# A minibinder on the helical surface of a sigma factor

The surface this binder covers is almost entirely helical. It has two parts, one from early in the target chain and one from its later half, and each mixes hydrophobic side chains with charged ones. The target is an RNA polymerase sigma-70 factor of the ECF subfamily from Seleniivibrio, possibly just one domain of it.

Target sequence: MKHNTALTDFFENNRKKLFAYLIKLSGNPHEAEDIFQDTFIRYAENYPNQQNPSLLFTVAKNIFLDGRRKNRFSEMPETDPADENTPEKILICRQAQNRLKDAMNSLSTDERSLLSMAGAEGLRYEEIAAAAGISVANVKVKIHRARQRLRLLLEEKDA

Starting binder, 68 residues: SSANRRLALEEFRRTLRRLSPFVRILAWTVYETGDPDLFERIMRRYGPGFRRPVSRLVRLFRLIRRFA

The two are predicted to dock like this:
């Protein structure tokens, strides 16, 4: 029985060649990783049912060239300098970061530990269960509740 | 399309690993709701300020939902 070629198989079959190409273009493995991610996203959004290596490399090259234009020279990937550097926006961003820190500090030590293991460290629930000395089912419930509590604390502070 | 969803999720995780621990925790907290519009609003408000990483995360979340 033949399997349909999936976008996943297409990307895995081209990953090494595409990454090598992007390193040659950019001269920087970190930039190559960024362009690779942006290439995947754009390709998956616009061409999810095509397996065309020439198109894939064209998308990647276009993203690289876009990044080399002067309006894309910023090394701060999070912000558009023209839009995000106003004193008002910097203050608003700092206040929001402080609220997130306060909400995290309101959680119990166990809740923060579970959220850190699941979210920040990316551990699988089986690994978290072993580290915490509780069942996988308990890990799932406790993480769900901790996430719910964090969301409510952020909403409560935003009034 | 399960495989496609997993690939998009792997790229979502990869984007998160380059962000601060608190932002990663927040992203998973709002990801669990399954609501990409809520995710975008919260991540733009509490995230790292707001073009490429948040845009990537939002687009990847929408892809994950589309492949679901």
């Amino acid at each position: 029985m033949k399997h349909n070629t999936a976008l996943t198989d297409f990307f895995e079959n081209n990953r090494k060649k595409l990454f090598a190409y992007l390193i040659k273009l950019s001269g920087n493995p970190h930039e190559a990783e960024d362009i690779f991610q942006d290439t995947f996203i754009r390709y998956a959004e616009n061409y999810p049912n095509q397996q065309n290596p020439s198109l894939l490399f064209t998308v990647a090259k276009n993203i690289f060239l876009d990044g080399r234009r002067k309006n894309r020279f910023s090394e701060m990937p999070e912000t558009d300098p023209a839009d995000e550097n106003t004193p008002e926006k910097i203050l608003i961003c700092r206040q929001a970061q402080n609220r997130l820190k306060d909400a995290m500090n309101s959680l119990s030590t166990d809740e923060r530990s579970l959220l850190s293991m699941a979210g920040a460290e990316g551990l699988r629930y089986e690994e978290i269960a072993a580290a915490a000395g509780i069942s996988v089912a308990n890990v799932k419930v406790k993480i769900h509740r901790a996430r719910q509590r964090l969301r409510l604390l952020l909403e409560e502070k935003d009034a | 399309s399960s495989a496609n969803r997993r690939l998009a999720l792997e790229e979502f995780r990869r984007t998160l690993r380059r962000l601060s621990p608190f932002v990663r925790i927040l992203a998973w907290t709002v990801y669990e709701t399954g609501d990409p519009d809520l995710f975008e609003r919260i991540m733009r408000r509490y995230g790292p300020g707001f073009r490429r990483p948040v845009s990537r995360l939002v687009r990847l979340f929408r892809l994950i939902r589309r492949f679901a």

Binder helices 1 and 4 lie against the early part, around target Phe40 and Ile41. Helices 2 and 3 cover the later part, around target Ala120 and Arg151. All structures here are modeled, so every effect on binding is a prediction rather than a measurement. Each variant mutates the best design so far and is compared with it.

## Anchors in helices 1, 2 and 4

Predicted affinity is compromised by p.Trp28Gly. In helix 2, the binder's tryptophan rests against target Gly119, whose lack of a side chain lets a broad ring approach the backbone. The replacement glycine only grazes target Arg147. Lost surface is a likely cause, and glycine also tends to destabilize helices, so we keep the tryptophan.

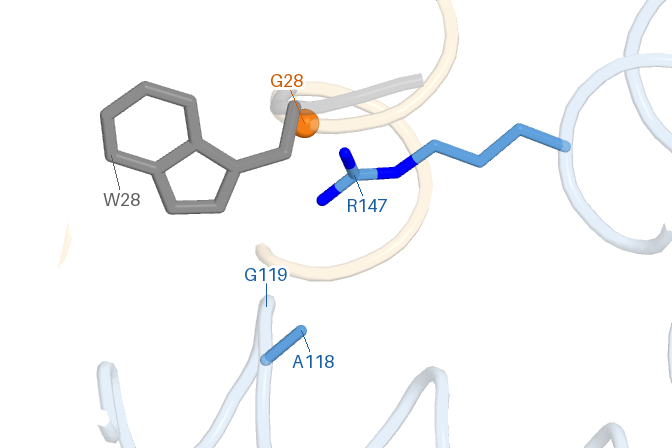
The site of p.Trp28Gly, with the old side chain in gray, the new residue in orange, and target Ala118, Gly119 and Arg147 in blue. The close-ups each come from a single predicted structure, whose polar contacts are dashed; the description keeps to bonds found in a majority of the models.

Under p.Ala8Glu and p.Arg56Thr, the modeled interface becomes far weaker, and the binder cannot be placed reliably. Its Ala8, in helix 1, touches target Phe40, an awkward neighbor for a carboxylate. Its Arg56, in helix 4, forms salt bridges with target Asp34 and Asp38, which threonine cannot do. Either mutation could be responsible, and both are dropped.

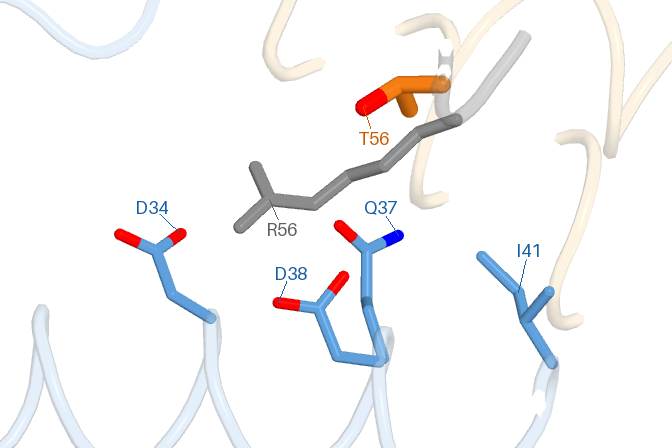
The p.Arg56Thr mutation near target Asp34, Gln37, Asp38 and Ile41, with the variant laid onto the earlier pose.

Against the target, the variant with p.Arg14Tyr and p.Arg24Asp is predicted to perform far worse than the best design so far. No trustworthy pose emerges. Removing binder Arg14 from beside target Arg15 should relieve repulsion. Binder Arg24, however, lies against target Ala120 and hydrogen-bonds to its backbone, a role that short, acidic aspartate is unlikely to fill. The two effects cannot be separated, and neither mutation stays.

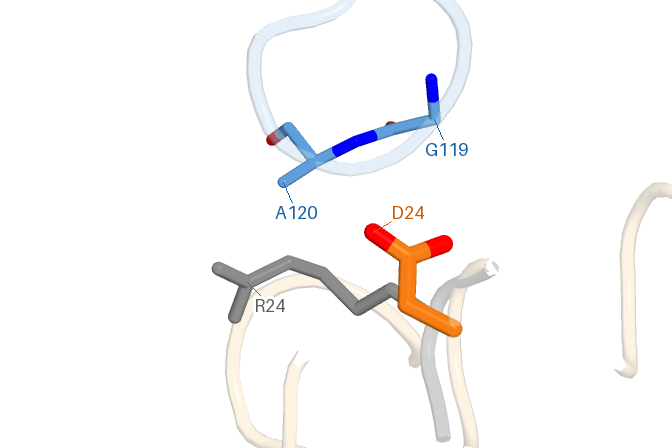
The p.Arg24Asp mutation beside target Gly119 and Ala120.

## Helix 2 and the periphery

With p.Glu32Asp in place, the target is predicted to be engaged better, and we carry the mutation forward. The binder's glutamate hydrogen-bonds to target His144 and forms a salt bridge with target Arg147. Aspartate keeps the hydrogen bond and sits against Arg147, though without the salt bridge in this model. A shorter acid may fit more neatly, but the contacts do not really explain the gain.

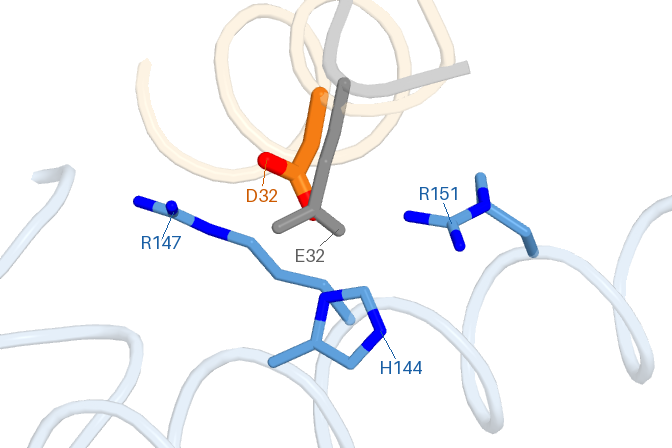
The p.Glu32Asp mutation among target His144, Arg147 and Arg151.

As I read the prediction, p.Arg24Tyr is a large loss for binding, and it is discarded. The complex has no dependable pose, and this time binder position 24 changes alone. Both replacements tried here lack arginine's long, flexible, positively charged arm, which suggests that its reach to the backbone of target Ala120 matters.

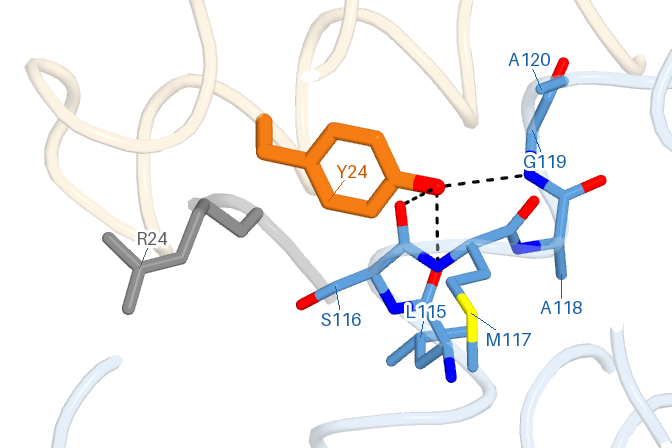
The p.Arg24Tyr mutation beside the target stretch from Leu115 to Ala120.

Computed affinity falls with p.Ser1Lys and p.Arg41Tyr, so neither is kept. Binder Ser1, at the chain's tip, brushes target Asn4, while lysine finds no lasting partner. In helix 3, arginine and tyrosine alike only skim target Asp158. Losing a positive charge near that acid might hurt, but such faint contacts leave the result unexplained.

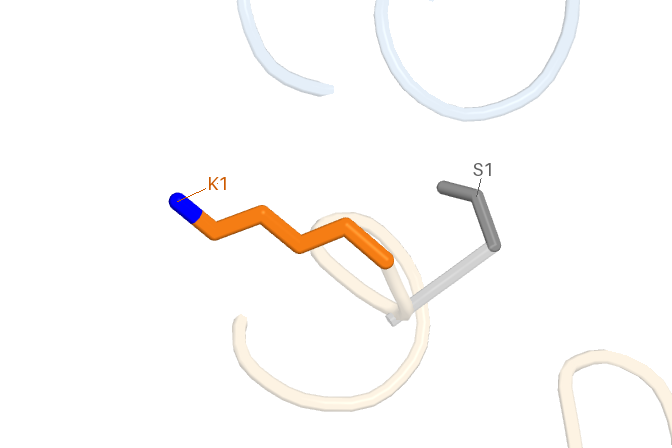
The p.Ser1Lys mutation, with the old binder laid onto the new pose and no target residue close enough to draw.

Under p.Asp32Tyr, the predicted interface becomes far weaker, with no credible placement of the binder. A bulky neutral ring replaces the small acid beside target His144 and Arg147. Crowding and lost charge complementarity are both plausible causes, and the aspartate stays.

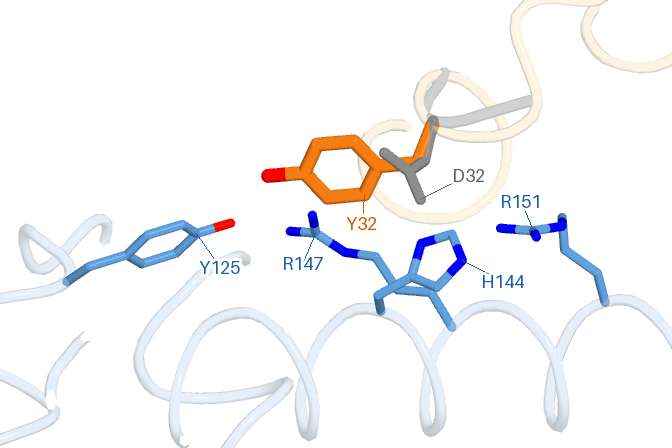
The p.Asp32Tyr mutation near target Tyr125, His144, Arg147 and Arg151, with the variant laid onto the earlier pose.

## Helix 1

The p.Asn4Asp variant is predicted to outperform the best design so far and takes its place. The binder's asparagine touches target Leu7. Aspartate keeps that contact and adds hydrogen bonds to target Thr8, perhaps because a carboxylate is a strong acceptor. Be cautious, though: asparagine makes those same bonds in the starting model, and distant contacts also appear, including binder Pro48 with target Cys93.

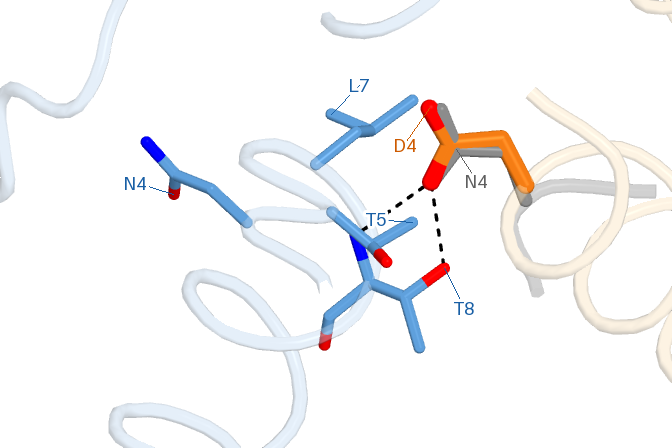
The p.Asn4Asp mutation beside target Asn4, Thr5, Leu7 and Thr8.

With p.Glu11Ile and p.Thr15Val in place, modeled engagement of the target improves, and both are carried forward. Binder Glu11 and Thr15 each hydrogen-bond to target Gln37, and Glu11 also lies against target Phe40. Isoleucine now nestles against both target residues, while valine scarcely reaches Gln37. Nonpolar contact near the aromatic ring may be worth more than the lost hydrogen bonds, although neither mutation can be credited alone.

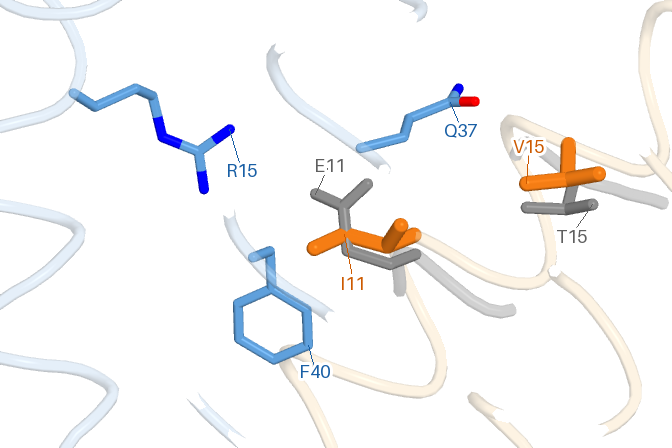
The p.Glu11Ile and p.Thr15Val mutations near target Arg15, Gln37 and Phe40.

## The charged patches around target Asp38 and Arg151

I read p.Thr33Ser with p.Arg56Lys as making little difference to predicted binding, and we keep neither. In helix 2, threonine touches target Arg147, Gln148 and Arg151, whereas serine retains only Arg151. Lysine preserves the binder's contacts with target Asp38 and Ile41, and also reaches Asp34 and Gln37. The changes could each be harmless, or they could cancel.

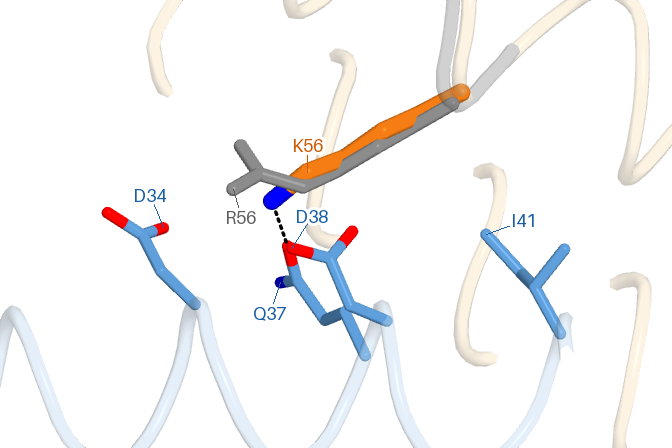
The p.Arg56Lys mutation among target Asp34, Gln37, Asp38 and Ile41.

Predicted affinity is essentially unaltered by p.Phe22Met and p.Thr33Glu, which are not adopted. In helix 2, flexible methionine settles against target Leu100, Lys101 and Met104, where phenylalanine makes only glancing contact. Glutamate gains a salt bridge with target Arg151 but gives up threonine's contacts with Arg147 and Gln148. Binder Asp32 also loses its hydrogen bond to target His144, so gains and losses may balance.

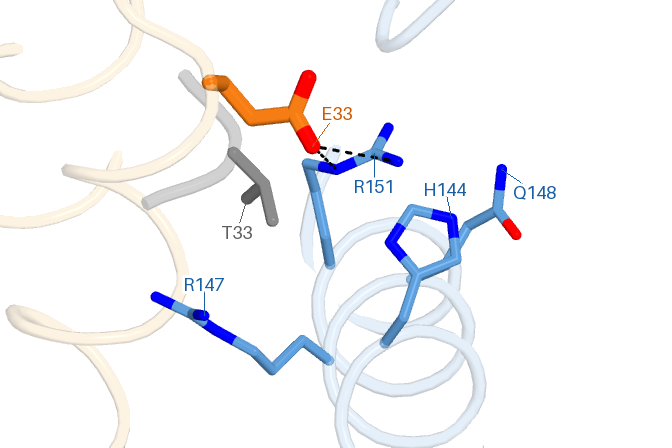
The p.Thr33Glu mutation near target His144, Arg147, Gln148 and Arg151.

Under p.Leu38Arg, the modeled interface is neither stronger nor weaker. In helix 3, the binder's leucine leans on target Arg151 and Glu155. Arginine forms a salt bridge with Glu155 but brings its positive charge close to Arg151. Attraction and repulsion probably offset each other, and the leucine remains.

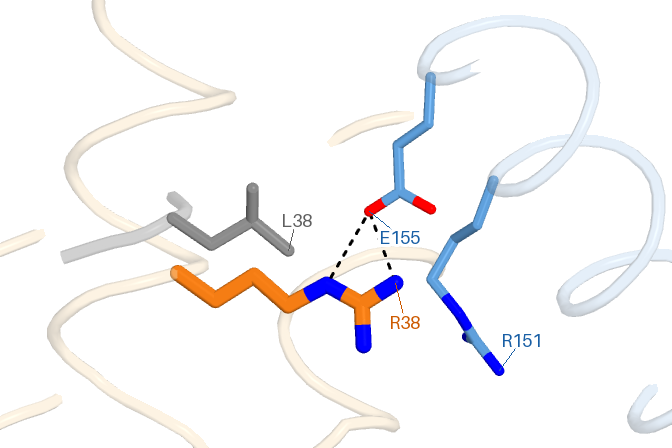
The p.Leu38Arg mutation beside target Arg151 and Glu155.

## The contact faces of helices 2 and 4

Against the target, p.Thr29Ala is expected to perform worse than the best design so far, and it is set aside. The binder's threonine fits among target Arg147, Leu150 and Arg151. Alanine keeps the Arg147 contact and makes a backbone hydrogen bond to Arg151, but no longer reaches Leu150. The bond from binder Asp32 to target His144 disappears too. The smaller side chain probably leaves this site underfilled.

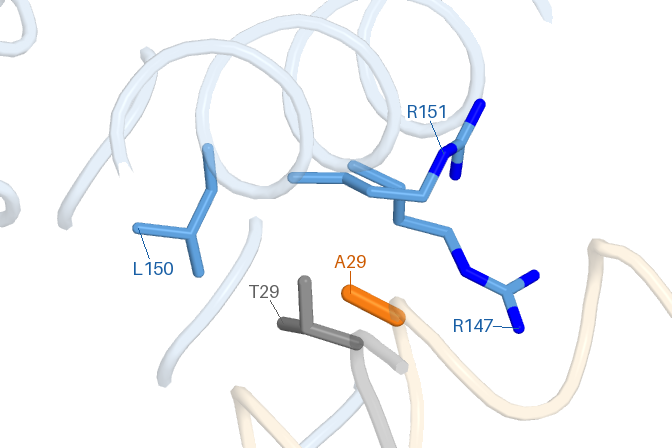
The p.Thr29Ala mutation among target Arg147, Leu150 and Arg151.

With p.Trp28Gly in place, now on the updated binder, the target is predicted to be engaged far worse. The ring's contact with target Gly119 again gives way to a faint touch on Arg147. A loss in both backgrounds strengthens the case for keeping tryptophan, though the local contacts do not explain why this one is larger.

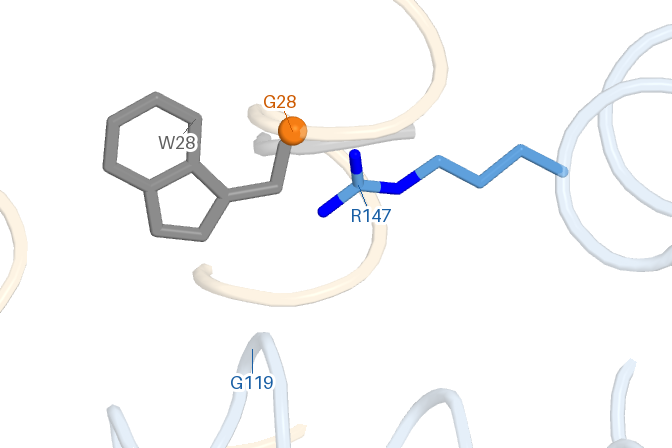
The site of p.Trp28Gly near target Gly119 and Arg147.

To my eye, p.Arg56Lys on its own is a non-event for predicted binding, so arginine stays. Lysine holds on to target Asp38 and Ile41, and adds a salt bridge with Asp34 and a hydrogen bond with Gln37. The extra contacts bring no advantage, which suggests that either long, positive side chain satisfies this acidic patch.

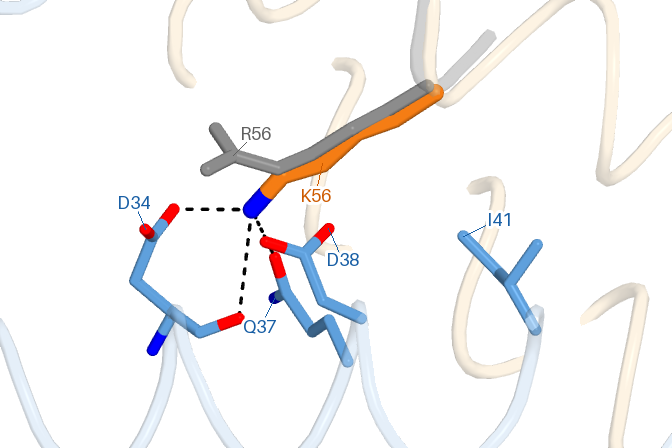
The p.Arg56Lys mutation facing target Asp34, Gln37, Asp38 and Ile41.

Computed affinity is about the same with p.Asp32Glu and p.Thr33Ser, and neither is retained. In this background, both acids hydrogen-bond to target His144 and form a salt bridge with target Arg147. Serine again keeps only target Arg151. Aspartate's earlier advantage may therefore depend on context, although the accompanying serine prevents a clean comparison.

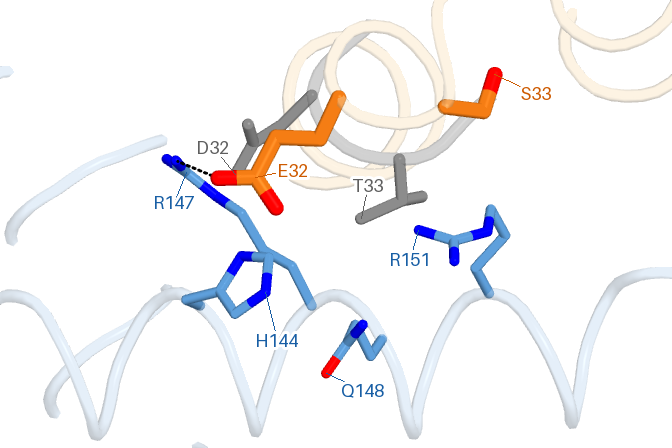
The p.Asp32Glu and p.Thr33Ser mutations near target His144, Arg147, Gln148 and Arg151.

## What the target wants from a binder

The best design overall carries p.Asn4Asp, p.Glu11Ile, p.Thr15Val and p.Glu32Asp. It is predicted to bind far better than the starting binder, and its interface is modeled with confidence.

Final sequence: SSADRRLALEIFRRVLRRLSPFVRILAWTVYDTGDPDLFERIMRRYGPGFRRPVSRLVRLFRLIRRFA

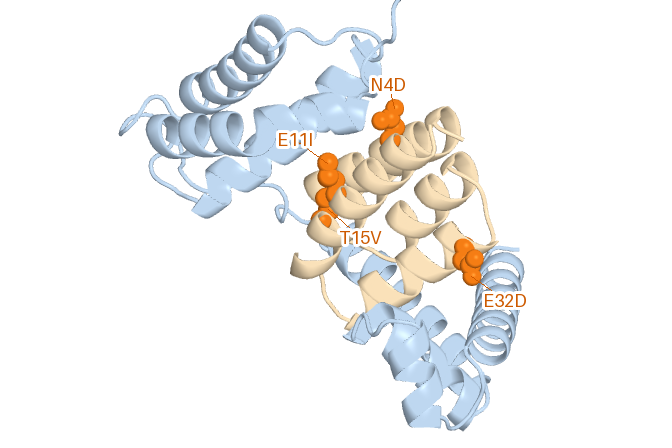
The whole final complex, with the target in pale blue, the binder in pale orange, and side chains that differ from the start as orange spheres.

On binder helix 2, the predictions favor Arg24 reaching the backbone of target Ala120, Trp28 covering target Gly119, and Thr29 filling the space beside target Leu150. Binder position 32 suits an acid, perhaps preferably aspartate, facing target His144 and Arg147.

On helix 1, they favor Asp4 beside target Thr8, and the nonpolar pair Ile11 and Val15 near target Gln37 and Phe40. On helix 4, either arginine or lysine at position 56 complements target Asp34 and Asp38. Binder Ile25, Leu60 and Leu63 supply hydrophobic contacts in the model but are never varied.

The predictions argue against glycine at binder position 28, alanine at 29, and tyrosine at 24 or 32. Glutamate at 8, aspartate at 24 and threonine at 56 are also suspect, though each is seen only alongside another mutation. New salt bridges from binder positions 33 and 38 bring no predicted gain, so weigh each added contact against what it displaces.